Side-chain substitutions in a minibinder against a response regulator domain

A surface that mixes hydrocarbon side chains with charges and exposed backbone poses a problem of balance: a binder must cover the nonpolar parts while replacing the water it strips from polar groups. One such site, on a response regulatory domain-containing protein from Pseudomonadota, was addressed with a helical minibinder of 73 residues. All structures and binding outcomes described here were computed, and none was measured.

Target sequence: MQHFLLIDDDETFSSLLQRRFKSQGLILDYVANEVSLSAYSGQPQGIILDLNLGNNSGLQLLPALRHRFPHAKIIVLTGYASISTAVSAVKLGAWQYLPKPAGVETILQAFNNQSETNAHTETAPPDTMPSLQRLKWEHIQFVLQQHDGNISATARALNMHRRTLQRILAKYPAKR

Starting binder: DDDDDDDDEEREKNLEEMYQLLEELAEAAEEGNEKDFEKVLKKLEKLIFIINDFYEIQFTFRVVRFFLRKFQQ

Each design was made from, and compared with, the current lead, initially the starting binder. Substituted positions always belong to the binder, and their contact partners to the target.

1. Y55F with R62Q, both in the third helix, was predicted to weaken binding. Y55 had lain against target H139, F142, V143 and A157, while R62 touched L135 and formed a salt bridge with E138. The substitutions removed a hydroxyl and a positive charge, but the variant could not be placed reliably, so neither loss could be singled out.

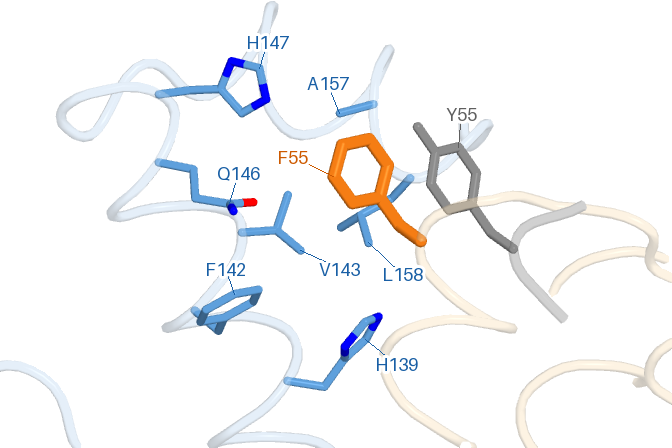
Y55F near target H139, F142, V143 and A157, with the old side chain gray, the new one orange and target residues blue. Only one of the repeated predictions is pictured each time, with dashes for its possible hydrogen bonds; the text goes by what most predictions agree on, which may be fewer bonds.

2. Weaker binding was also predicted for E23S with V63F. E23, in the first helix, had touched target L132, and V63, in the third, had met L132 and L135. No dependable binding geometry emerged; serine may have been too short, or phenylalanine too bulky.

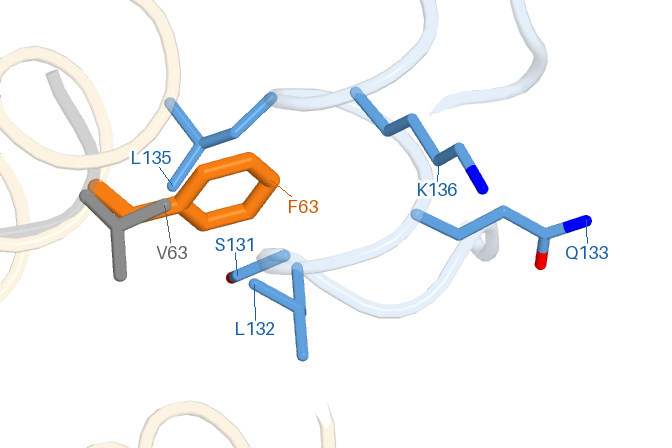
V63F, laid onto the earlier design's pose, beside target L132 and L135.

3. F59N alone was predicted to weaken binding. The third-helix phenylalanine had rested against target L135, K136 and H139. The variant's position was uncertain, but a small polar amide would probably cover the leucine and the lysine's hydrocarbon stem poorly.

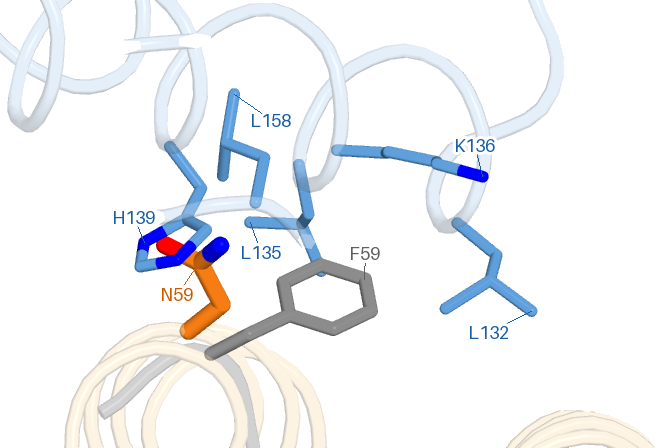
F59N, laid onto the earlier design's pose, near target L135, K136 and H139.

4. R65Q was predicted to strengthen binding greatly, and this design became the current lead. The third-helix arginine had touched target V90 and hydrogen-bonded to the W95 backbone. Glutamine kept V90, reached Y97 and bonded to its backbone instead. A shorter, neutral amide, able to donate and accept hydrogen bonds, plausibly suited this strand better. Binder E45 also gained a bond to the target's I83 backbone.

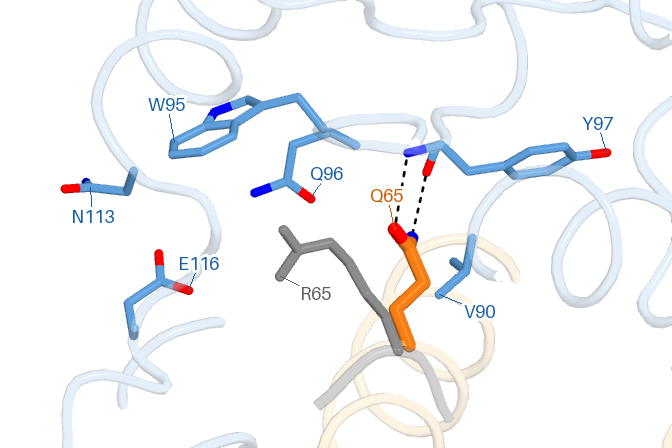
R65Q beside target V90, W95, Q96 and Y97.

5. Combining D53I and Q72N was predicted to weaken binding sharply. D53, in a loop, had hydrogen-bonded to target N159, which an isoleucine side chain cannot do. Q72, near the binder's end, had only grazed V90 and K91. The lost polar group was a plausible cause, though no trustworthy complex was obtained.

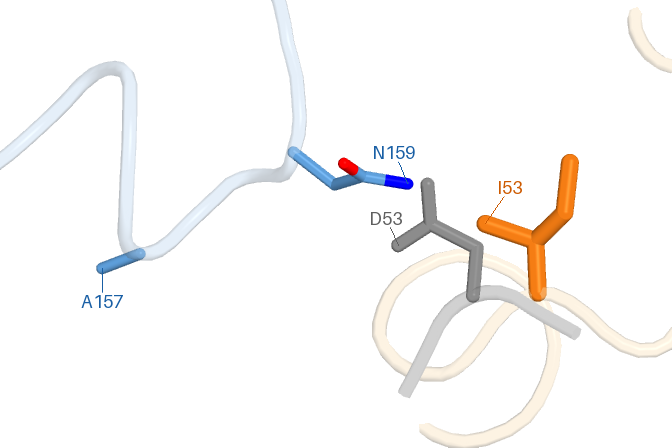
D53I near target A157 and N159.

6. For E45Q with Y55N, the prediction was much weaker binding. E45, in the second helix, had bonded to the backbone of target I83 and S84; glutamine kept only the I83 bond and lost contact with S82. N55 bonded to the backbone of A157 but gave up the ring's packing against H139, V143 and A157. Either loss could have mattered.

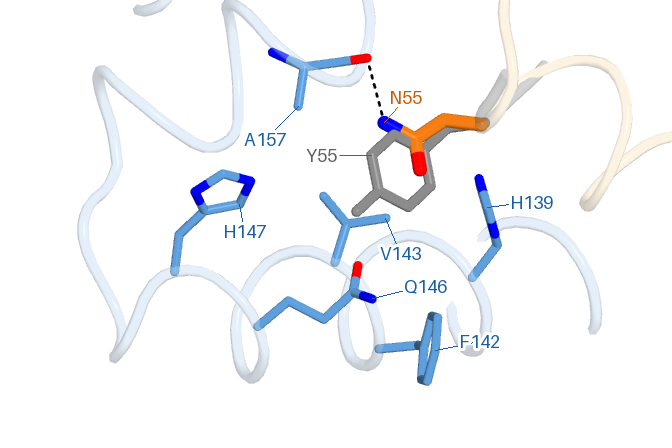
Y55N among target H139, F142, V143 and A157.

7. Q65Y with F67I was predicted to weaken binding considerably. Tyrosine spread across target V90 and A94 through Y97, trading the Y97 backbone bond for one to A94. Further along the third helix, I67 lost the contact F67 had made with S131. The binder shifted, and its E45 lost the bond to target I83.

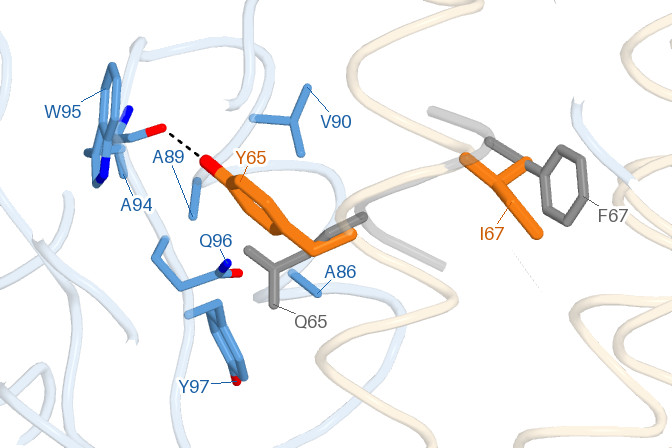
Q65Y and F67I, with target A86, V90, A94, W95 and Y97.

8. A large weakening of binding was predicted for F54I with R69K, at opposite ends of the third helix. I54 kept contact with target P101 and added P99. Lysine retained arginine's V90 contact and W95 backbone bond, but lost Q114 and the A94 backbone bond, perhaps because an amine spans fewer acceptors than a guanidinium group. The two effects were not separated.

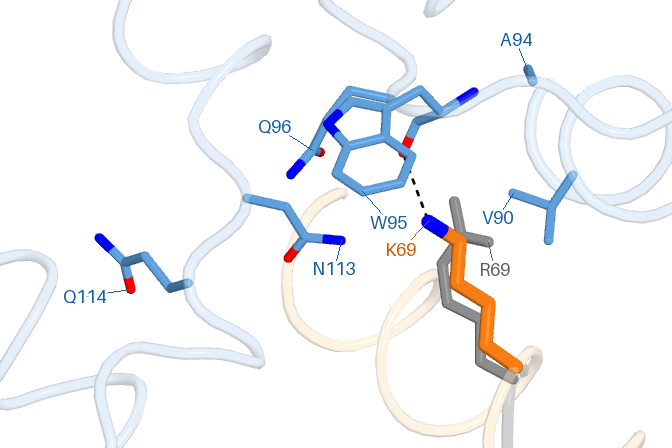
R69K near target V90, A94, W95 and Q114.

9. On its own, Q65Y was predicted to weaken binding. The ring touched more of the target, including A89, W95 and Q96, and bonded to the V90 and A94 backbone. However, the Y97 backbone bond disappeared, as did binder E45's bond to target S84, suggesting that fit mattered more than coverage. The greater decline in design 7 implied an additional cost from F67I there.

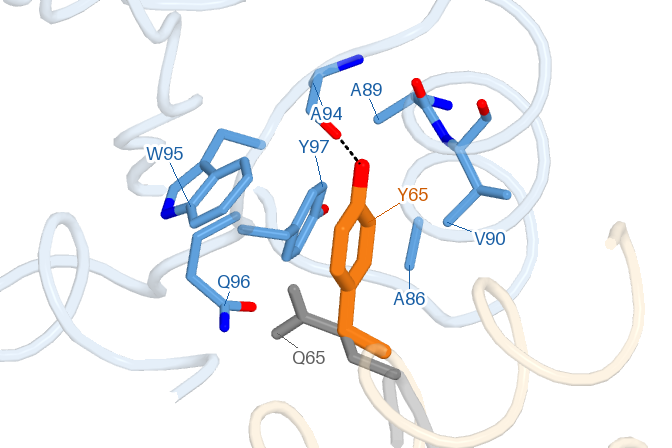
Q65Y alongside target A89, V90, A94, W95 and Y97.

10. E56H with F61L, both in the third helix, was predicted to strengthen binding and was carried forward as the current lead. Histidine exchanged a salt bridge with target K136 for contact with L158. Leucine kept I83, Y97 and P99 while releasing A81, S82 and A86. The smaller side chain may have seated more easily, but neither substitution could be credited alone.

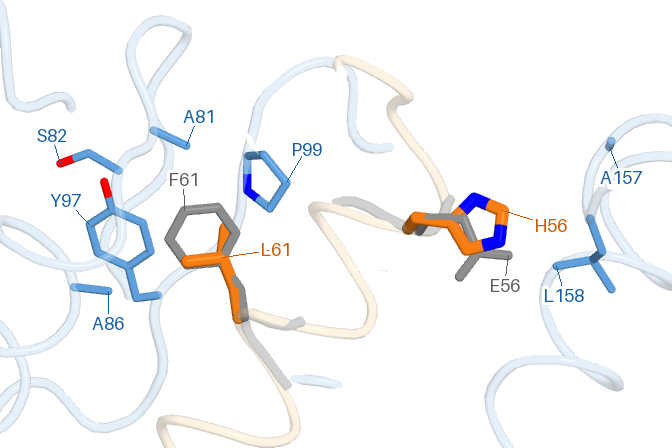
F61L and E56H with target A86, Y97, P99 and L158.

11. Binding was predicted to weaken markedly with F59I and R69H. Isoleucine held target L135 but lost K136 and H139, while histidine kept V90 without the W95 backbone bond, and the binder moved. Together with design 3, this suggested that position 59 needed a broad ring, although R69H may have contributed.

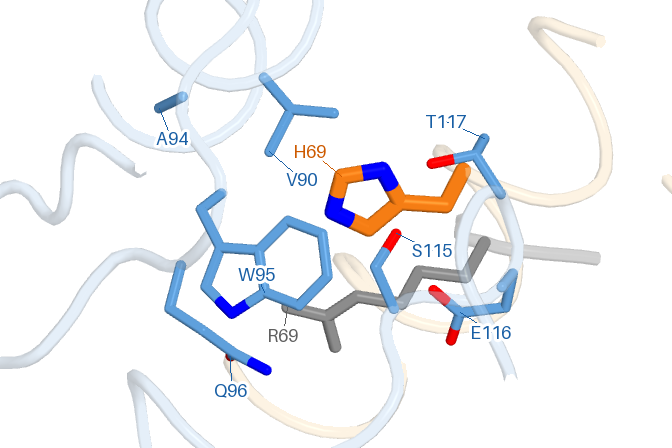
R69H near target V90, A94 and W95.

12. The single substitution V63K was predicted to weaken binding. Lysine formed a salt bridge with target E138 but abandoned L132 and L135, and binder L22 also lost L132. New polar contacts from the first helix, to target K136 and H139, apparently did not repay uncovering the leucines.

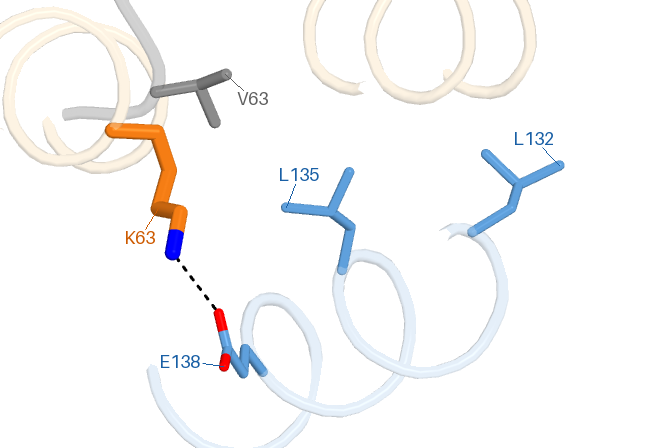
V63K among target L132, L135 and E138.

13. E45M was predicted to weaken binding severely. Glutamate had touched target S82 and I83 and bonded to the I83 and S84 backbone. The variant had no well-defined placement. As with E45Q, the carboxylate was gone, suggesting that this backbone favored a charged hydrogen-bond acceptor.

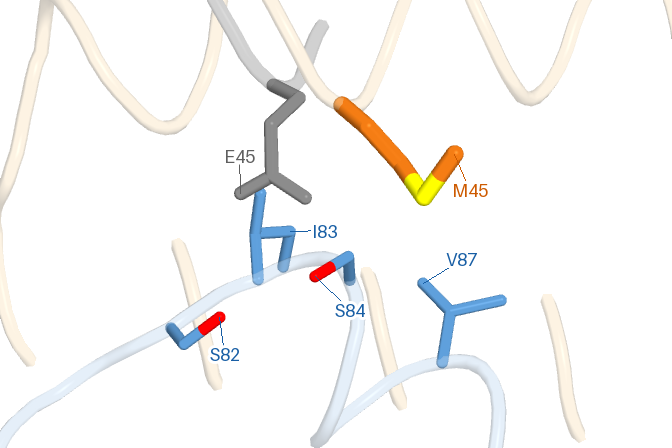
E45M beside target S82, I83 and S84.

14. Pairing Y55F with R69Y gave a prediction of far weaker binding. F55 kept its main-chain bond to target H139 and its contacts with V143 and A157, but no longer packed against H139. Y69 lost V90 and the W95 backbone bond, merely brushing Q114. Position 69 changed more visibly, though its effect was not isolated.

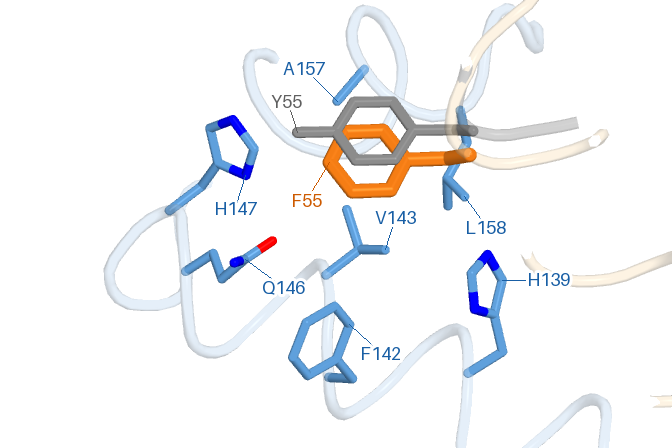
Y55F near target H139, V143 and A157.

15. L41A with D53N was predicted to strengthen binding, making this design the current lead. In the second helix, alanine nearly relinquished leucine's contact with target I83. D53 had by then only skimmed A157, whereas N53 bonded to its backbone and touched L158, plausibly because an amide can donate a hydrogen bond. Binder R11 and E12 gained bonds to target N159 and T164. Each substitution's share remained unknown.

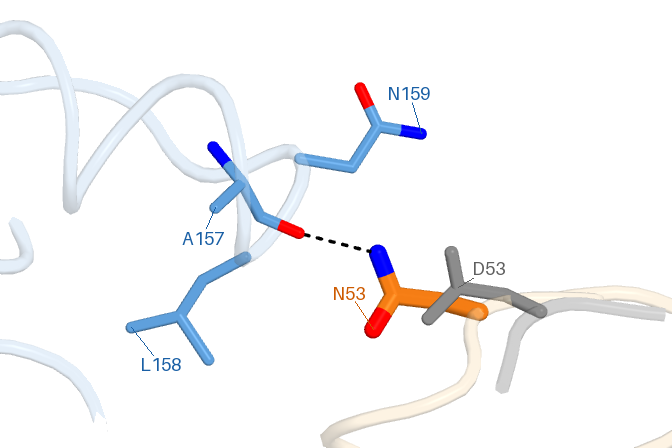
D53N beside target A157, L158 and N159.

Design 15 was the best overall, carrying L41A, D53N, E56H, F61L and R65Q. Its interface was modelled with confidence, and it was predicted to bind far more strongly than the starting binder.

Final binder: DDDDDDDDEEREKNLEEMYQLLEELAEAAEEGNEKDFEKVAKKLEKLIFIINNFYHIQFTLRVVQFFLRKFQQ

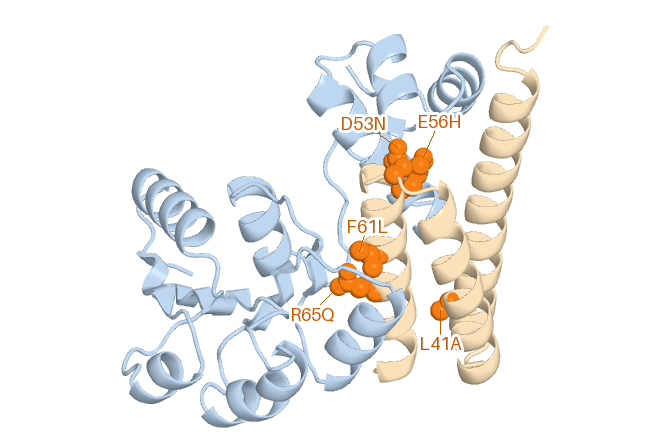
The final complex, with the target pale blue, the binder pale orange and side chains differing from the start as orange spheres.

The predictions favored an interface carried mainly by the binder's third helix. Single substitutions gave the clearest guidance: an aromatic ring at 59 against target L135, K136 and H139; a compact nonpolar side chain at 63 against L132 and L135; glutamine at 65 for the Y97 backbone; and, from the second helix, glutamate at 45 for the I83 and S84 backbone. Paired substitutions gave weaker support to keeping Y55, R62, F67 and R69, and to adopting N53 and H56 near target L158 and L61 beside Y97 and P99. The predictions disfavored charge or bulk at 63, smaller side chains at 59, arginine or tyrosine at 65, and loss of the carboxylate at 45.